Designing a nanobody against a Saccharophagus degradans DUF1795 domain-containing protein

Target sequence: MLRLLGLCIFIAFSPLCWGEPIALADGLMLDAEVAQKHKLTIKMEKVDTFGGLETLVGRVNGRLAYFVSAVPIDQPARKSVLWQRLSAELKRNSDQKRYTLLREGTVASEHAFDVEYKVVDYTQAGTRKIQIYYLLDASKSSYWVTATTVVVPELHATLARTNLLVSLLRPASP

Starting nanobody (VHH): DVQLQESGGGLVQAGGSLRLSCAASGSIDDILVMGWWRQAPGKEREFVARILNTGSIKLADSVKGRFTISIDSAENTLALQMNRLKPEDTAVYYCFAYFGLDYWGQGTQVTVSS

The site combines a target helix carrying R85, L86, E89, L90 and N93, strands carrying V71, Y122, Q124, Y133, W144 and T146, and a loop around F50 and G51. The binder's CDR3 starts out touching all three, with CDR1 and CDR2 alongside. Numbering is sequential along each chain and follows no antibody scheme.

All structures and outcomes here are computed, and none has been confirmed by experiment. Each design is made from the best one so far, called the parent.

1. The F96L+F99N variant is predicted to be a better binder than the starting design. Binder position 96 rests against target G51 with either side chain. At 99, a ring lying against target L82, R85, L86, E89 and W144 gives way to a small amide that hydrogen-bonds to E89. Binder D29 also gains a salt bridge to target R92, while binder D30 loses one to R85. The contacts do not clearly explain why giving up so much packing pays, and neither replacement is isolated. Both go into the new parent.

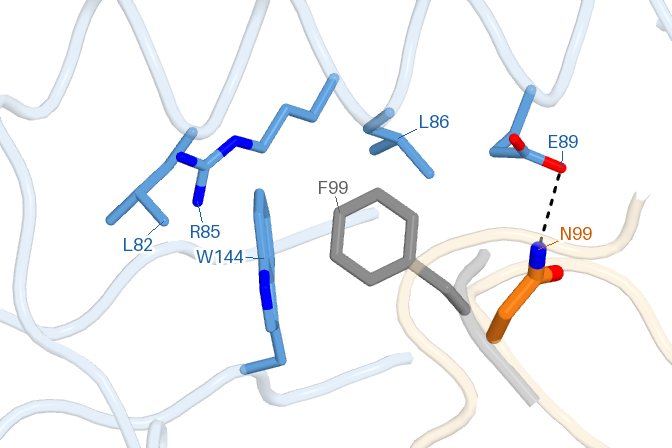
F99N beside target L82, R85, L86, E89 and W144, with the old side chain gray, the new one orange and target residues blue. Here and below, any dashes link polar atoms that lie close in one sampled model; the text goes by what most predictions agree on, which may be fewer bonds.

2. Binding is modelled for L32V+L101I, which hurts it badly. In the parent, binder L32 touches target V71, and L101 nestles among target E89, L90, N93, Y122 and Q124. The variant has no reliable placement. Both new side chains remain hydrophobic but branch closer to the backbone, so shape may be the problem. The parent stays.

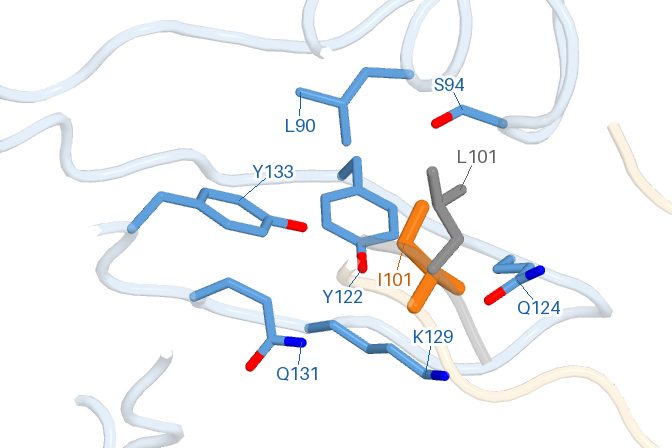
L101I laid onto the parent's pose, near target L90, Y122, Q124 and Y133.

3. L32I+L101Q is compared with the parent, and its predicted binding is judged far worse. The nanobody docks differently, with its I32 against target E45, L64 and F67 and its Q101 lacking a lasting partner. A polar amide plausibly suits leucine's largely nonpolar niche poorly, though either replacement could contribute. Neither is kept.

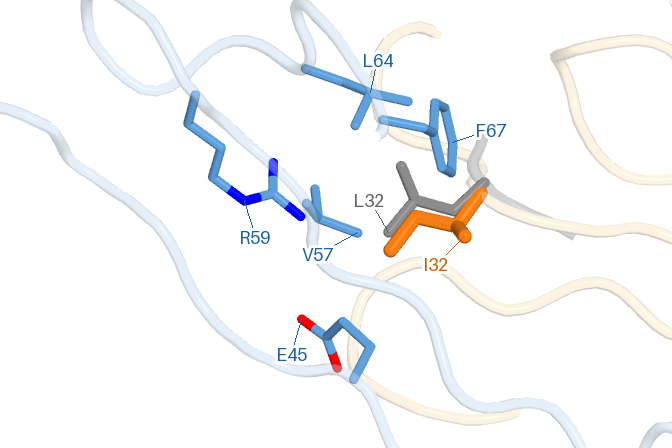
L32I near target E45, L64 and F67, with the old binder laid onto the new pose.

4. If the binder takes on Y98W, its engagement with the target will likely be impaired. The tyrosine leans on target F50 and hydrogen-bonds to T146. Tryptophan touches target F50, G51, V71 and T146, but binder V33 loses target G51 and binder R45 loses its salt bridge to D48. The larger ring seems to gain its contacts at the expense of others, and it is dropped.

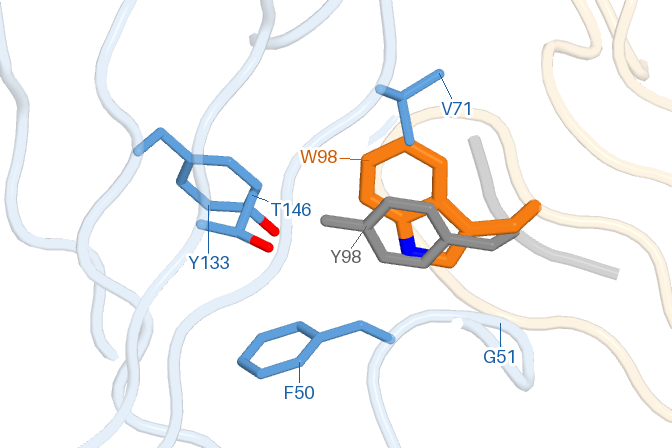
Y98W among target F50, G51, V71, Y133 and T146.

5. With Y98V+G100D, the binder is expected to bind much less avidly. No dependable pose emerges. Valine removes the ring that meets target F50, while aspartate adds a charge where the binder backbone bonds to target Y133, near the acidic E89. Lost packing and charge repulsion are both reasonable suspects. The parent is unchanged.

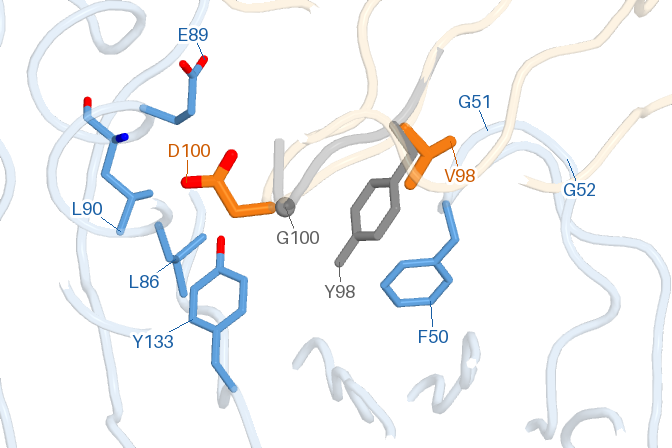
Y98V+G100D laid onto the parent's pose, with target F50, L86, E89 and Y133.

6. The Y98R+Y103F variant looks like a far worse binder in the prediction, which cannot settle on a pose. Arginine puts a flexible, charged chain where a ring lies against target F50, and phenylalanine lacks the hydroxyl that binder Y103 can offer target N93. Their effects cannot be separated, and both are discarded.

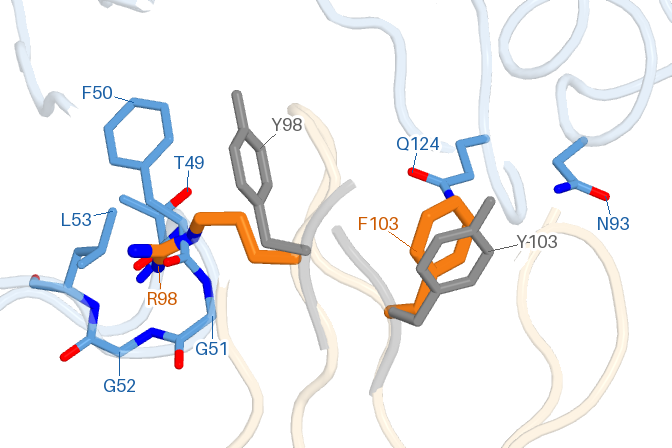
Y98R+Y103F laid onto the parent's pose, with target F50, G51, N93 and Q124.

7. Binding is computed for I28A+R50N, which weakens it. Binder I28 only grazes target E89, and alanine makes no persistent contact. Binder R50 lies against target G52 and pairs with E54, whereas asparagine offers just a hydrogen bond to the G52 backbone. The lost salt bridge is a plausible cause, despite a new one between binder D1 and target K97. The parent stands.

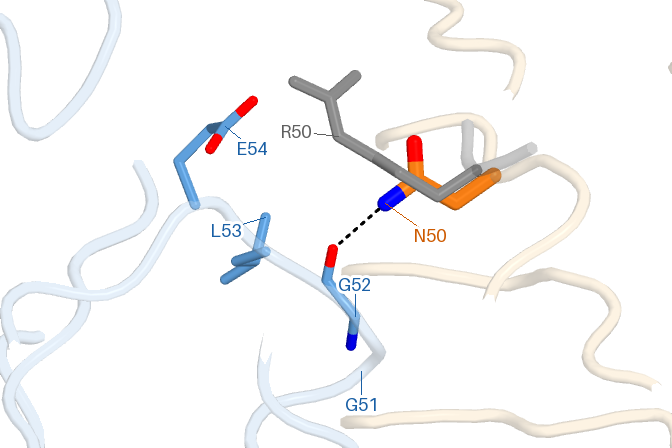
R50N beside target G51, G52, L53 and E54.

8. Set against the parent, L96F+D102P is judged far worse in predicted binding. The variant cannot be placed with confidence. Binder D102 normally hydrogen-bonds to target T49 and the backbone of F50 and G51, while its own backbone bonds to target Q124. Proline has neither a carboxylate nor a backbone NH. Since the starting design docks with F96, proline is the likelier culprit. Neither is kept.

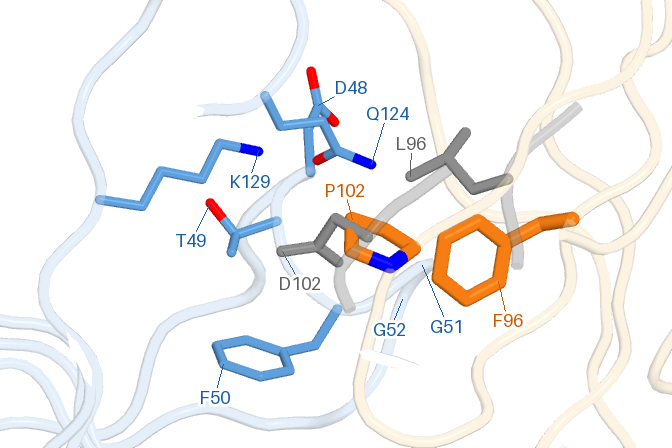
L96F+D102P with target T49, F50, G51 and Q124.

9. If the binder takes on M34I+D102E, its engagement is predicted to suffer. Binder position 34 loses a marginal contact with target G51. E102 keeps the bonds to target T49, F50 and Q124 but loses the G51 backbone bond and the packing against T49. The charge is the same, so the extra methylene may fit this loop less well. The parent remains.

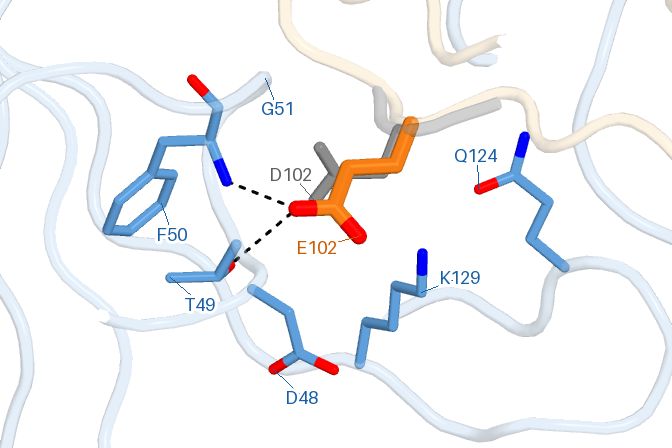
D102E near target T49, F50, G51, Q124 and K129.

10. With S27T+G100T, the modelled binder may well bind less avidly. Binder position 27 only brushes target R92 and N93 either way. T100 keeps the backbone bond to target Y133 and adds packing against Y133 and W144, but binder D29 and T54 lose contacts with target E89 and D74, respectively. A beta-branched residue may sit awkwardly in glycine's place, though the contacts do not settle this. Both replacements are dropped.

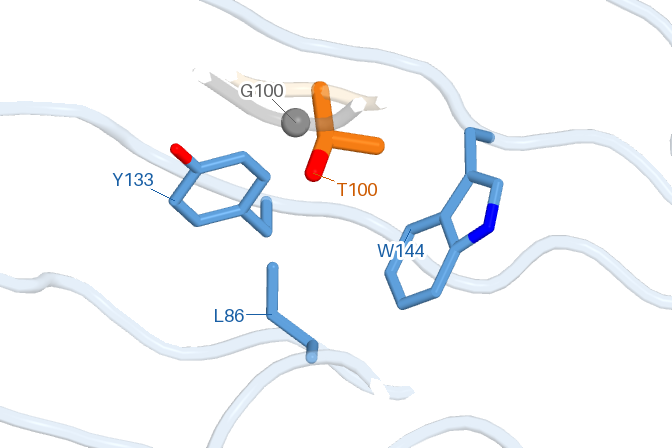
G100T beside target L86, Y133 and W144.

11. The L32M+Y98F variant looks like a better binder than the parent in the prediction. Binder M32 keeps target V71 and also reaches W144, a good partner for a flexible, sulfur-bearing chain. F98 stays against target F50 and trades its hydrogen bond to T146 for packing, which suggests the hydroxyl is dispensable. The credit belongs to the pair, and this becomes the parent.

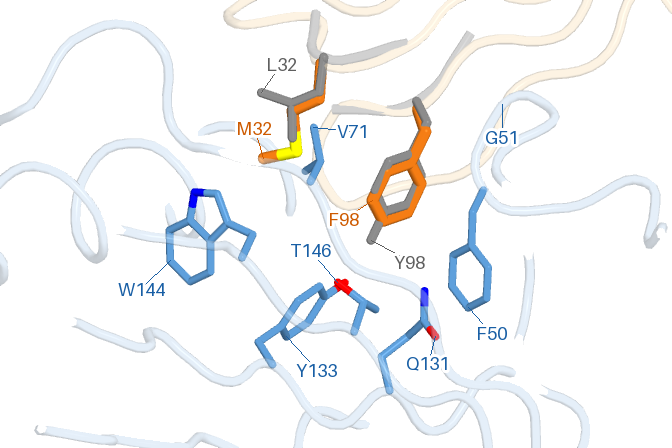
L32M+Y98F with target F50, V71, W144 and T146.

12. Binding is modelled for F98Y+D102E, which hurts it severely. Tyrosine regains its hydrogen bond to target T146. Glutamate, however, loses the bond to target T49 and the salt bridge to K129 that D102 makes in this parent. Both designs containing E102 thus lose ground, which points toward aspartate's shorter reach, although neither tests it alone. The parent stays.

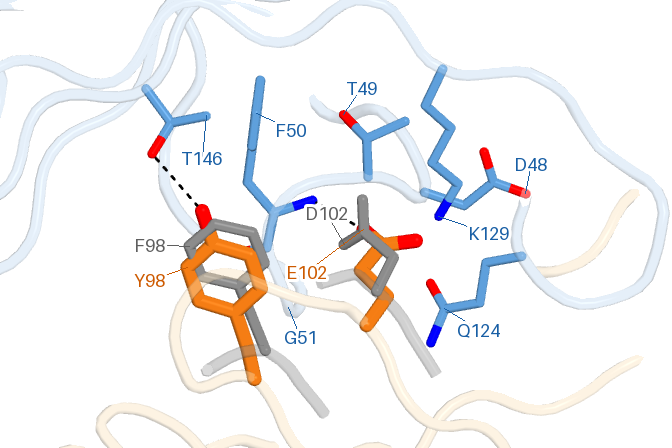
F98Y+D102E with target T49, F50, Q124, K129 and T146.

13. L101V is weighed against the parent, and its computed binding is worse. Valine still touches target E89 and L90 but no longer reaches N93, Y122 or Q124. This single replacement suggests that leucine's length is needed to span the gap between helix and strand. L101 is retained.

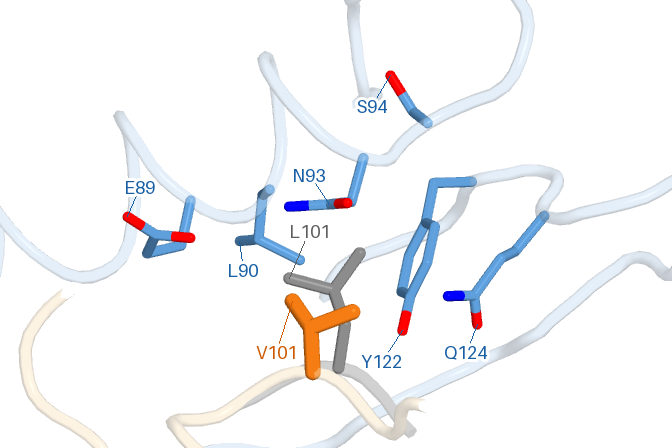
L101V among target E89, L90, N93, Y122 and Q124.

14. If the binder takes on D30W+L96Y, its engagement is expected to be greatly impaired. Binder W30 lies against target R85 and E89, where aspartate only skims R85. Y96 keeps target G51 but loses leucine's contact with D48. The pose shifts, and binder S27 and D29 lose backbone bonds to the target helix. Added bulk at either position may displace the nanobody, and neither replacement is kept.

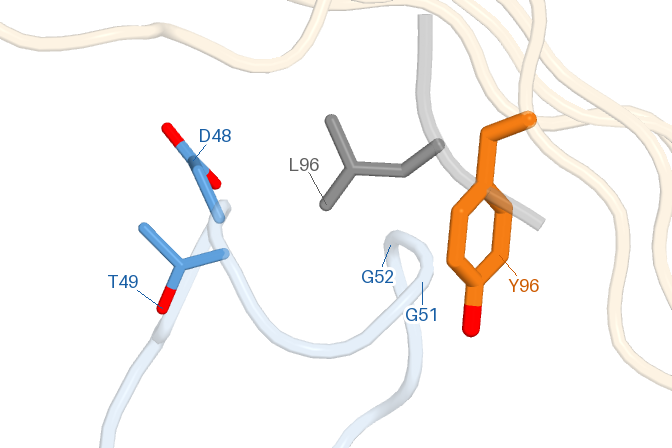
L96Y beside target D48, T49, G51 and G52.

15. With G100F, the binder is predicted to bind more avidly. Glycine offers only a backbone bond to target Y133. Phenylalanine keeps it, adds another to target Q131, and settles against R85, L86, E89, Y133 and W144. This is much of the surface that binder F99 covers in the starting design, now reached from the next position. Filling that largely nonpolar space probably explains the gain, and F100 joins the parent.

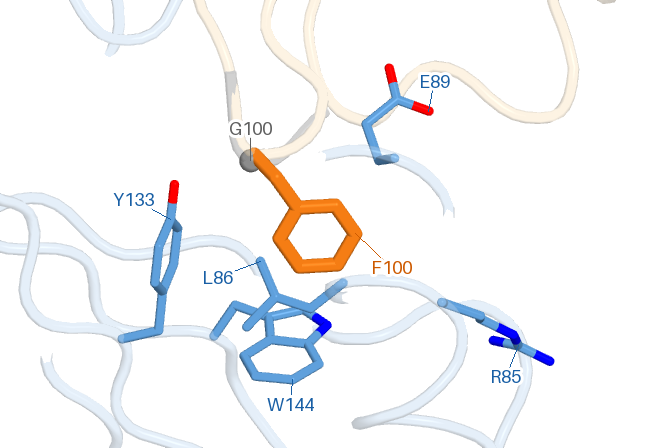
G100F among target R85, L86, E89, Y133 and W144.

16. The N53H variant looks neither better nor worse than the parent in modelled binding. Binder N53 makes only glancing contact with target P72 and D74. Histidine touches target V71 and R78 and hydrogen-bonds to R78 and the P72 backbone. Why these additions bring no benefit is unclear, and the parent keeps N53.

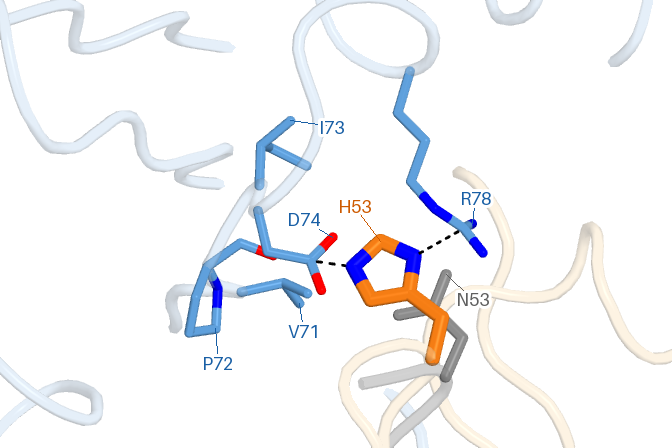
N53H near target V71, P72, D74 and R78.

17. Binding is computed for F98T+Y103M, which damages it heavily. No trustworthy pose is found. Threonine is probably too small to replace the ring against target F50 and T146, and methionine cannot reproduce tyrosine's hydrogen bonds to target E89 and N93. Either loss could matter, so both aromatics stay.

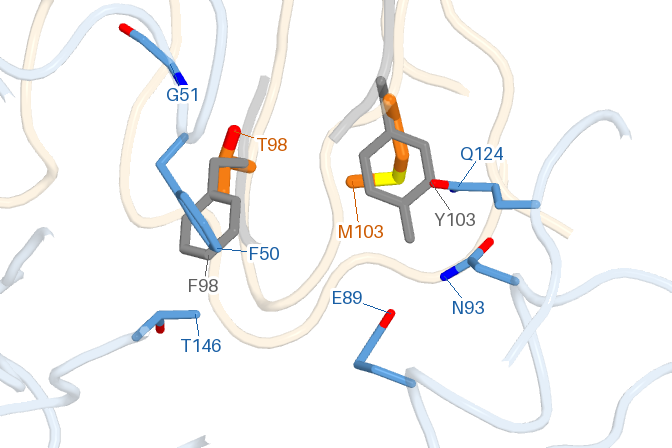
F98T+Y103M with target F50, E89, N93 and T146.

18. Compared with the parent, M32L+V33L is judged far worse in predicted binding. Binder position 32 still touches target V71 and W144, and position 33 still touches G51 and L53. Elsewhere, binder F98 loses target T146, F100 loses its bond to Q131, and F47 loses G52. A larger residue at 33 may nudge its neighbors, but these modest changes do not fully explain so large a drop. Neither is kept.

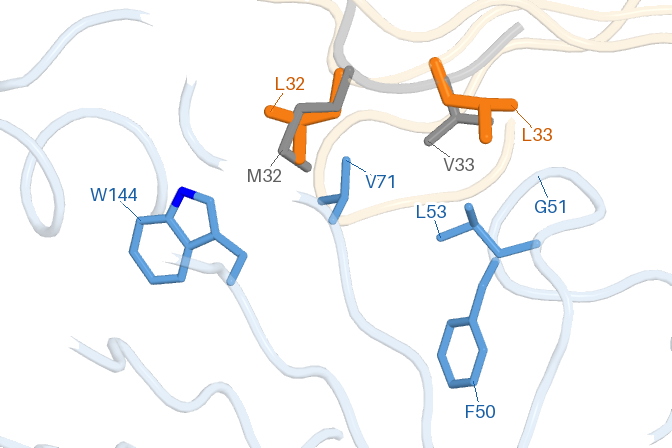
M32L+V33L with target G51, L53, V71 and W144.

The best design overall is design 15, which carries L32M+F96L+Y98F+F99N+G100F. It is predicted to bind far better than the starting nanobody, with a confidently modelled interface.

Final sequence: DVQLQESGGGLVQAGGSLRLSCAASGSIDDIMVMGWWRQAPGKEREFVARILNTGSIKLADSVKGRFTISIDSAENTLALQMNRLKPEDTAVYYCLAFNFLDYWGQGTQVTVSS

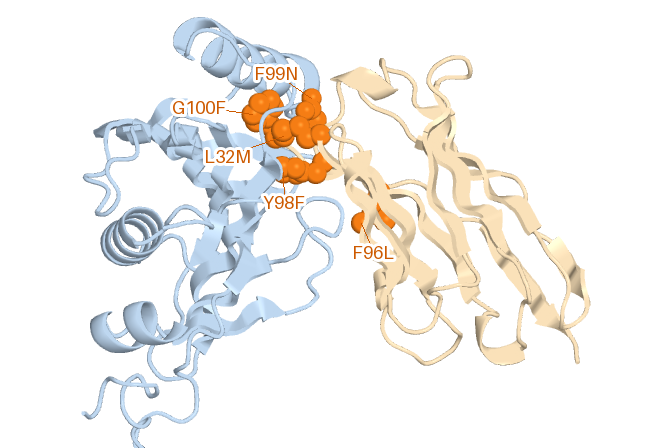
The final complex, with the target pale blue, the binder pale orange and side chains that differ from the start as orange spheres.

The predictions favor a binder whose CDR3 carries the interface. That means phenylalanine at 98 against target F50 and T146, another at 100 between the target helix and Y133 and W144, and leucine at 101 reaching from target L90 to Y122. Polar residues complete the fit: binder D102 bonds to the target's T49 to G51 loop, while N99 and Y103 bond to the helix. Around this core, the favored design has methionine at 32, valine at 33 and leucine at 96, plus salt bridges from binder R45 to target D48 and from binder R50 and K58 to target E54.

The predictions disfavor tryptophan at 98 and valine at 101, each tested alone. Paired replacements argue, less directly, against nonaromatic residues at 98, aspartate or threonine at 100, isoleucine or glutamine at 101, glutamate or proline at 102, losing binder R50 or Y103, and extra bulk at 33 or 96. Matching side-chain shape and length appears to matter more here than simply adding contacts.